A binder for this site on an antibiotic biosynthesis monooxygenase from Actinomycetes faces a mixed chemical problem. The surface joins helix, strand and loop, and it sets hydrophobic side chains among charged groups and exposed backbone. A partner must fit the nonpolar parts while compensating for the water it strips from the polar ones.

The target sequence is: MPVNVEHALLTVADGQSEKFEEAFKAAQEVIVKADGCLFVDLLRQTGSRTSYLLIVAWASHSAATEGFRSSEFFAQWNELLTPYYSTTPDHIYFDLLSHFPPDA

The starting binder, a nanobody of 117 residues, is: QVQLQESGGGLVQPGGSLRLSCAASGFTLSTRDSRWYRQAPGEEREFVAFISGSSDYTNYADSVKGRFTISRDNGKNTLYLQMNSLKPEDTAVYFCVAYRRFRQPSWGQGTQVTVSS

A model of the two together, with the target as the first chain:
Amino acid sequence: MPVNVEHALLTVADGQSEKFEEAFKAAQEVIVKADGCLFVDLLRQTGSRTSYLLIVAWASHSAATEGFRSSEFFAQWNELLTPYYSTTPDHIYFDLLSHFPPDA
Amino acid sequence: QVQLQESGGGLVQPGGSLRLSCAASGFTLSTRDSRWYRQAPGEEREFVAFISGSSDYTNYADSVKGRFTISRDNGKNTLYLQMNSLKPEDTAVYFCVAYRRFRQPSWGQGTQVTVSS
Repeated sequence: MPVNVEHALLTVADGQSEKFEEAFKAAQEVIVKADGCLFVDLLRQTGSRTSYLLIVAWASHSAATEGFRSSEFFAQWNELLTPYYSTTPDHIYFDLLSHFPPDA
Repeated sequence: QVQLQESGGGLVQPGGSLRLSCAASGFTLSTRDSRWYRQAPGEEREFVAFISGSSDYTNYADSVKGRFTISRDNGKNTLYLQMNSLKPEDTAVYFCVAYRRFRQPSWGQGTQVTVSS
């Protein structure tokens, strides 16, 4: 079963980016507890003050779309982060085909 | 090949203590994040504790904070879970798990912990 990678473009309200990034530090500790969560990364678009890419790797697509989304961690995640969004994020899921160079 | 082998489970009375061990072979624990999960019959698998591979970051489920401690001995390549003040609700099969960013996690087979008078 391939690793599944979630991408979400997040747009944060003007003037809220520092508070959002601080809230994300708490949110990342929540999502990592979810069964099947391998890692979570937050990237800020170069040159942007409000655009971010969320990357989460999952052991399976259903760990994200069924397991996490039905868990208490999803509720906690949303409480921490949704106050900062200026638009509803789109979530896109990818099957990992190749990772190079190989992990140790 | 990567393998994890748990040990240290057993029957214990409420208020007692156990230390679970998870011996890793085929990889070095300090290169991977590691976790303990537990599962009681008929229940979903539950997060217990997390330890970072390369730092001193740890995290715990609220239900075990202050009672359980995750640790690692790099010289023995072994992960531990010290469980104190055990309660009947801690009864479960306990699994250790090691992670890589872009590969499936490696799971142990589990060790039974039973807390009963």

Residues are numbered sequentially along each chain, not by an antibody scheme. All structures and outcomes here are computed predictions, and real binding may differ. Each step mutates the current lead, meaning the best design so far.

## Step 1: R35G

Binder R35, in CDR1, hydrogen bonds to the backbone of target V32 and C37. Against the target, R35G is predicted to make a far worse binder. The model no longer places the nanobody with confidence. Glycine has no side chain to reach that backbone, so the mutation probably removes an anchor.

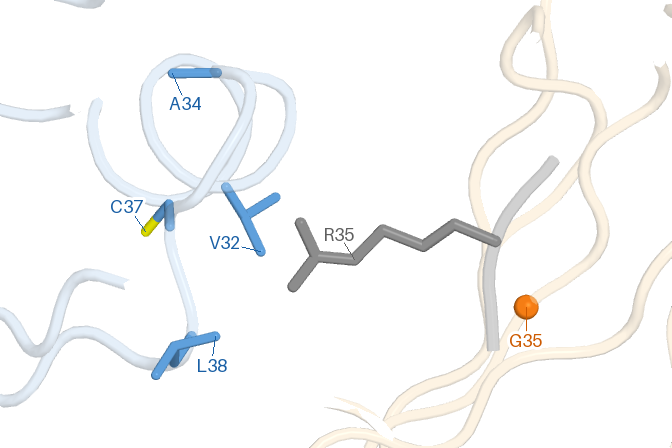
R35G beside target V32, A34, C37 and L38, with the old side chain in gray, the new residue in orange and the target in blue. Throughout, dashed lines are the polar contacts of just the one model drawn; the discussion ignores those that don't recur across predictions.

## Step 2: P105M

Binder P105, in CDR3, rests against target L38 and A59. Assessed for binding to the target, the P105M variant is expected to bind far less strongly than the current lead. No reliable binding geometry emerges. Methionine is longer and lacks proline's ring, so it may crowd the site or loosen the loop.

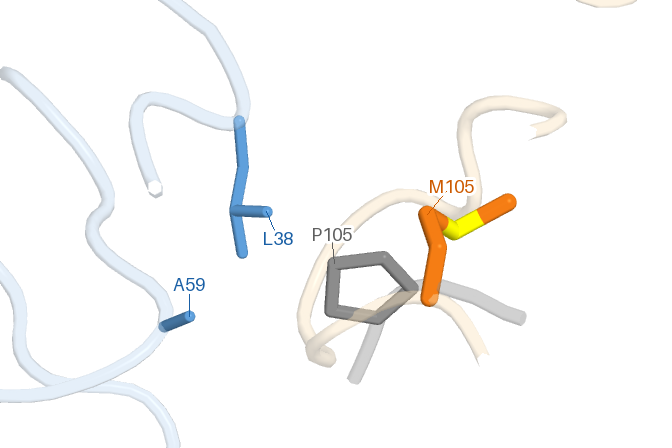
P105M near target L38 and A59, with the variant laid onto the earlier design's pose.

## Step 3: Q104Y

Binder Q104, also in CDR3, hydrogen bonds to the backbone of target M1 and A59 and lies against the latter. The model says Q104Y greatly weakens the interface. The variant's position on the target is uncertain. A rigid tyrosine ring probably cannot reproduce the hydrogen bonds of glutamine's slender amide.

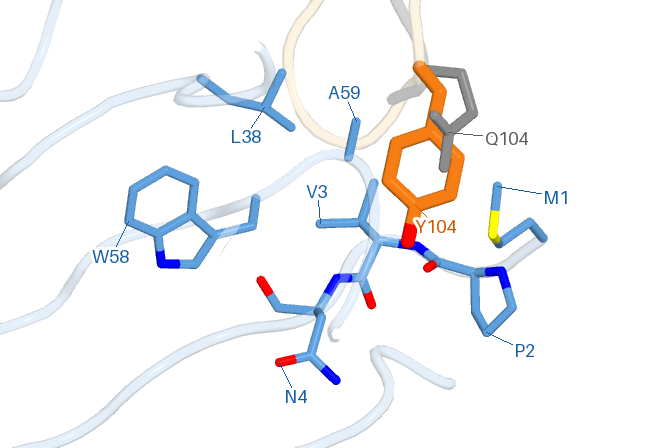
Q104Y superimposed on the earlier design's pose, among target residues including M1, P2, V3 and A59.

## Step 4: R35Y

Tyrosine now replaces the binder arginine that reaches the backbone of target V32 and C37. In the prediction, R35Y looks like a much worse binder than the current lead, and it has no dependable docking arrangement. Taken with glycine, this suggests that bulk alone is insufficient and that arginine's reach and hydrogen bond donors matter.

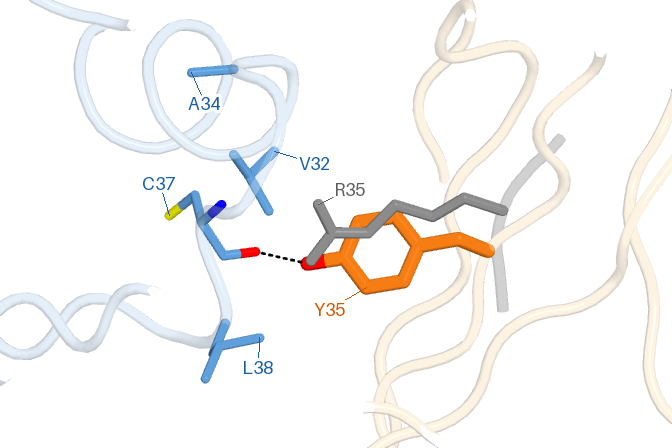
R35Y with target V32, A34, C37 and L38.

## Step 5: Y57S

Binder Y57, in CDR2, lies against E29 on a target helix. Against the current lead, Y57S loses heavily on predicted affinity. The model cannot settle on a complex. Serine keeps a hydroxyl but is probably too short to cover the glutamate as the ring does.

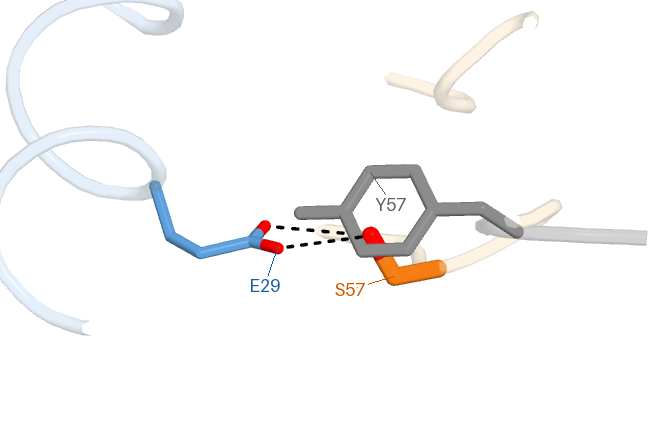
Y57S next to target E29.

## Step 6: P105L

Leucine, a branched hydrophobic residue, replaces the binder proline that touches target L38 and A59. The computed verdict on P105L is sharply reduced binding, with no trustworthy placement. Since both leucine and methionine fail, hydrophobicity seems less important here than proline's compact shape or its restraint on the backbone.

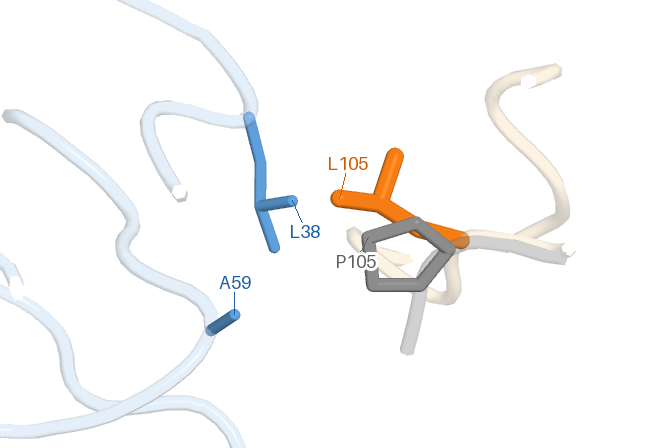
P105L overlaid on the earlier design's pose, beside target L38 and A59.

## Step 7: Y99F

Binder Y99, in CDR3, contacts L38 on a target strand, and phenylalanine removes only its hydroxyl. Against the target, Y99F makes for an essentially unchanged binder in the model. The ring still meets L38, and a backbone hydrogen bond appears between binder Y60 and target K33. The hydroxyl seems dispensable, but the mutation is not kept.

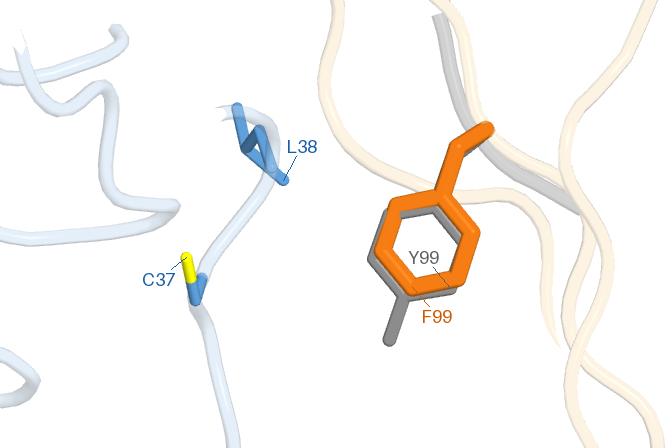
Y99F with target C37 and L38.

## Step 8: F102Y

Binder F102, in CDR3, nestles against target F39, L96 and H99. When its binding is modelled, the F102Y variant holds the target about as strongly as the current lead. Tyrosine keeps the same neighbors, while binder R32 gains a hydrogen bond to the backbone of target A104. The shared ring probably does the work, and the starting design remains the current lead.

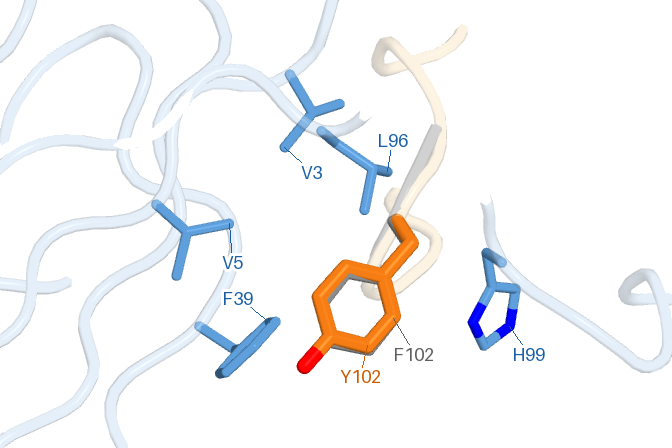
F102Y among target V3, V5, F39, L96 and H99.

## Step 9: Y99I

Isoleucine exchanges the ring of binder Y99, which touches target L38, for a branched aliphatic group. The model says Y99I strengthens the interface. The new side chain has the same partner, so the contacts alone do not explain the gain. Its shape may simply fit leucine better than a flat ring does. Y99I is carried forward.

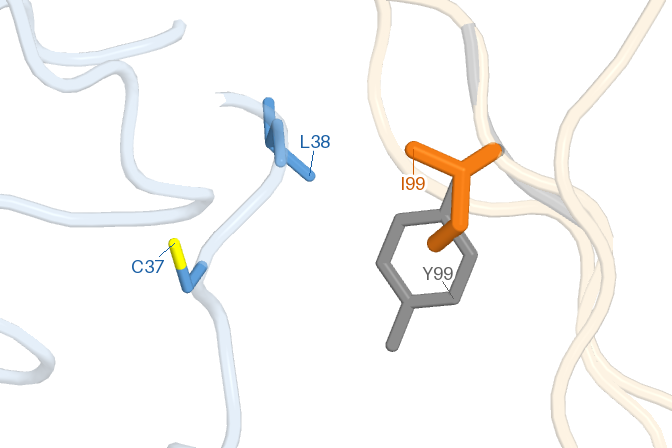
Y99I beside target C37 and L38.

## Step 10: R101T

Binder R101, in CDR3, lies along target F39 and forms a salt bridge with target D41. As modelled, R101T looks like a far worse binder than the current lead. No convincing complex is found. Short, neutral threonine probably supplies neither the long packing surface nor a partner for the carboxylate.

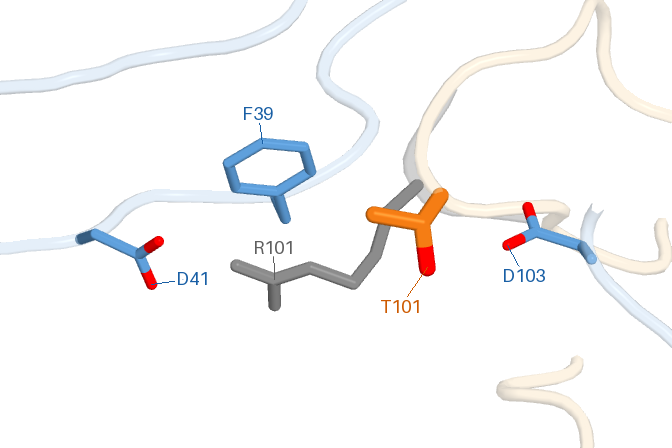
R101T with target F39, D41 and D103.

## Step 11: Y57V

Valine replaces the binder tyrosine that covers target E29. Against the current lead, Y57V loses on predicted affinity. Valine only grazes E29, and new hydrogen bonds from binder N59 to target E29 and K33 do not make up the difference. The penalty is milder than serine's on the earlier lead, but both suggest a need for a larger side chain.

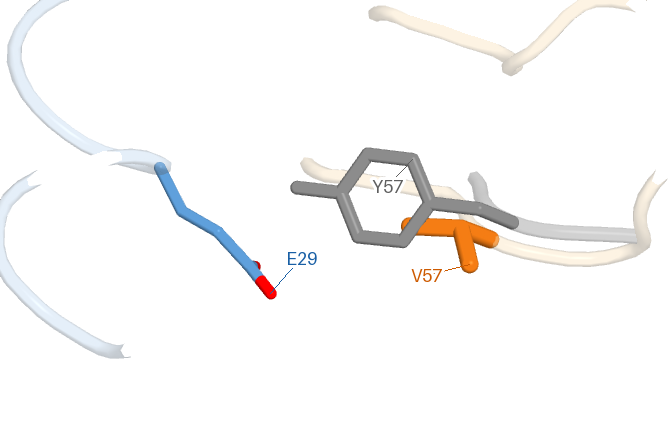
Y57V next to target E29.

## Step 12: R101F

Phenylalanine puts an aromatic ring where binder R101 meets target F39 and D41. The predicted verdict on R101F is greatly reduced binding. The nanobody has no well-defined position on the target. Although aromatic rings can pack together, that possibility apparently cannot replace the pairing of charges with D41.

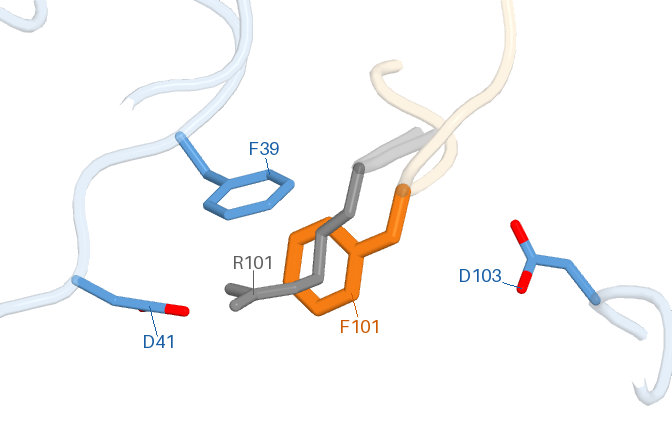
R101F near target F39, D41 and D103.

## Step 13: R101L

Leucine offers an aliphatic substitute for binder R101, the partner of target F39 and D41. Against the target, R101L is expected to make a far worse binder. Leucine still touches F39, but the salt bridge is gone. Because packing survives here, and all three neutral replacements fare badly, the positive charge is the likeliest missing ingredient.

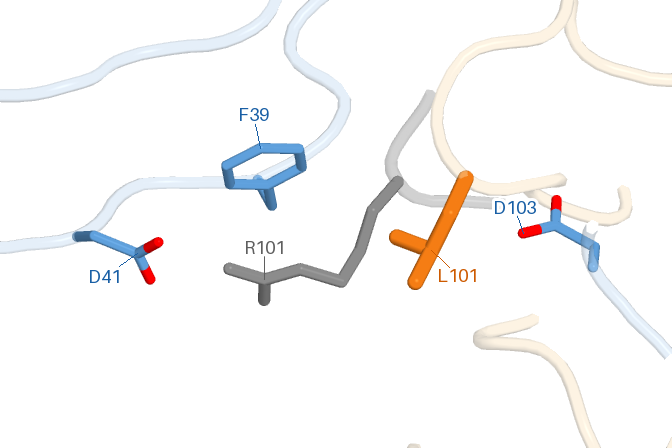
R101L beside target F39, D41 and D103.

## Step 14: R100W

In the current lead, binder R100 in CDR3 leans on target D103, near the end of the chain. Assessed against the target, the R100W variant is predicted to bind more strongly than the current lead. Tryptophan keeps the D103 contact and adds a hydrogen bond to the backbone of target A104, although binder Q104 loses its packing against target A59. The indole probably helps by combining a broad face with a firmly oriented hydrogen bond donor. R100W joins Y99I in the current lead.

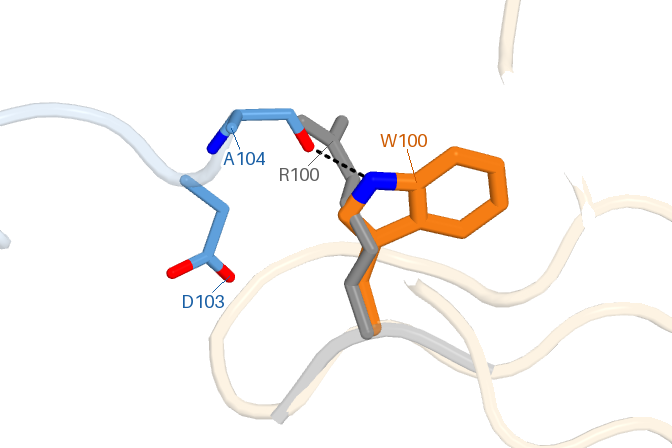
R100W with target D103 and A104.

## Step 15: Q104Y

Q104Y is now made alongside Y99I and R100W, where binder Q104 still hydrogen bonds to the backbone of target M1 and A59. The model says the mutation severely weakens the interface, and again it gives no secure placement. With the A59 packing already absent, the loss points to the hydrogen bonds or to a lack of room for the ring.

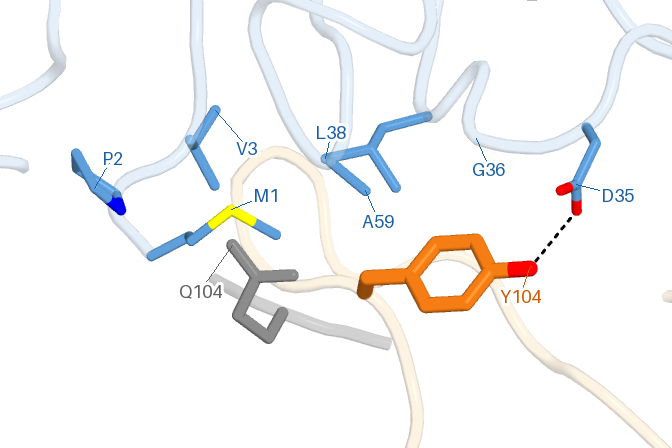
Q104Y among target residues including M1, P2, V3, L38 and A59.

## Step 16: I99V

Valine shortens binder I99, which sits against target L38, by one carbon. In the model, I99V looks like neither a better nor a worse binder than the current lead. Valine maintains the contact, suggesting that a compact branched shape matters more than the extra carbon. Isoleucine stays.

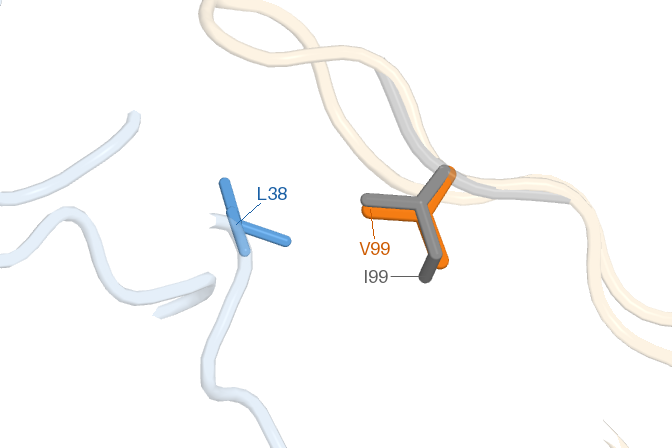
I99V next to target L38.

## Step 17: R32I

Binder R32, in CDR1, makes only glancing contact with target A104. Against the current lead, R32I loses on computed affinity. Isoleucine finds no consistent partner on the target. So slight a contact does not readily explain the loss, though arginine may attract the target's acidic chain end or support the binder's own loops. The mutation is discarded.

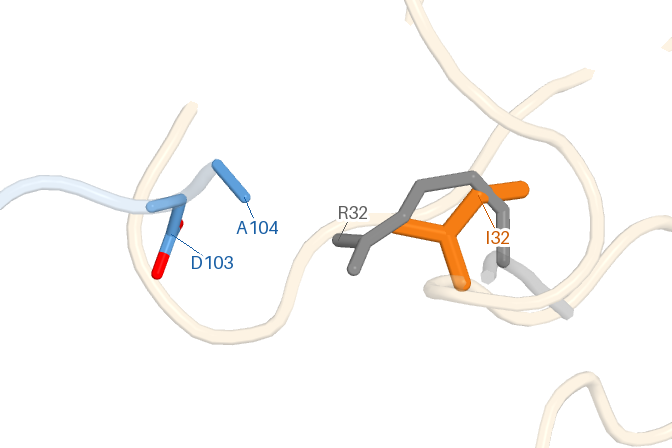
R32I with target D103 and A104.

## What the target wants from a binder

The best design is Y99I+R100W. It is predicted to bind far better than the starting nanobody, with moderate confidence in the modelled interface.

Its sequence is: QVQLQESGGGLVQPGGSLRLSCAASGFTLSTRDSRWYRQAPGEEREFVAFISGSSDYTNYADSVKGRFTISRDNGKNTLYLQMNSLKPEDTAVYFCVAIWRFRQPSWGQGTQVTVSS

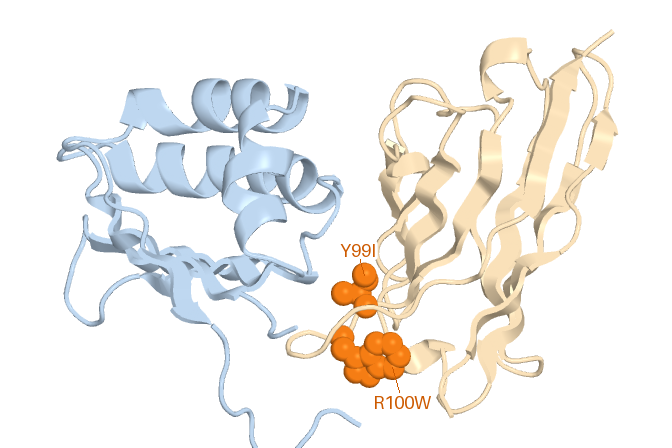
The final complex, with the target in pale blue, the binder in pale orange and the Y99I+R100W side chains as orange spheres.

The predictions favor polar anchors with the right reach. These are arginine at binder position 35 for the backbone of target V32 and C37, glutamine at binder position 104 for the backbone of target M1 and A59, and arginine at binder position 101 for target D41. Every replacement tried at these positions causes a large predicted loss.

Around the anchors, the model favors well-matched shapes. Binder position 99 prefers isoleucine or valine to an aromatic ring against target L38, and position 100 prefers tryptophan to arginine beside target D103 and A104. Binder position 102 accepts phenylalanine or tyrosine against target F39, L96 and H99. Binder P105 is best kept, as is binder Y57, which in the final model both covers target E29 and hydrogen bonds to it.

Binder Y37, R45, F47 and F50 also meet the target around V32, K33 and D35, and binder K65 sits near the like charge of target K33, but these positions are untested. The changes the predictions argue against are shrinking binder Y57, enlarging P105, neutralizing R101, giving up the backbone hydrogen bonds of R35 or Q104, and making the peripheral R32 hydrophobic.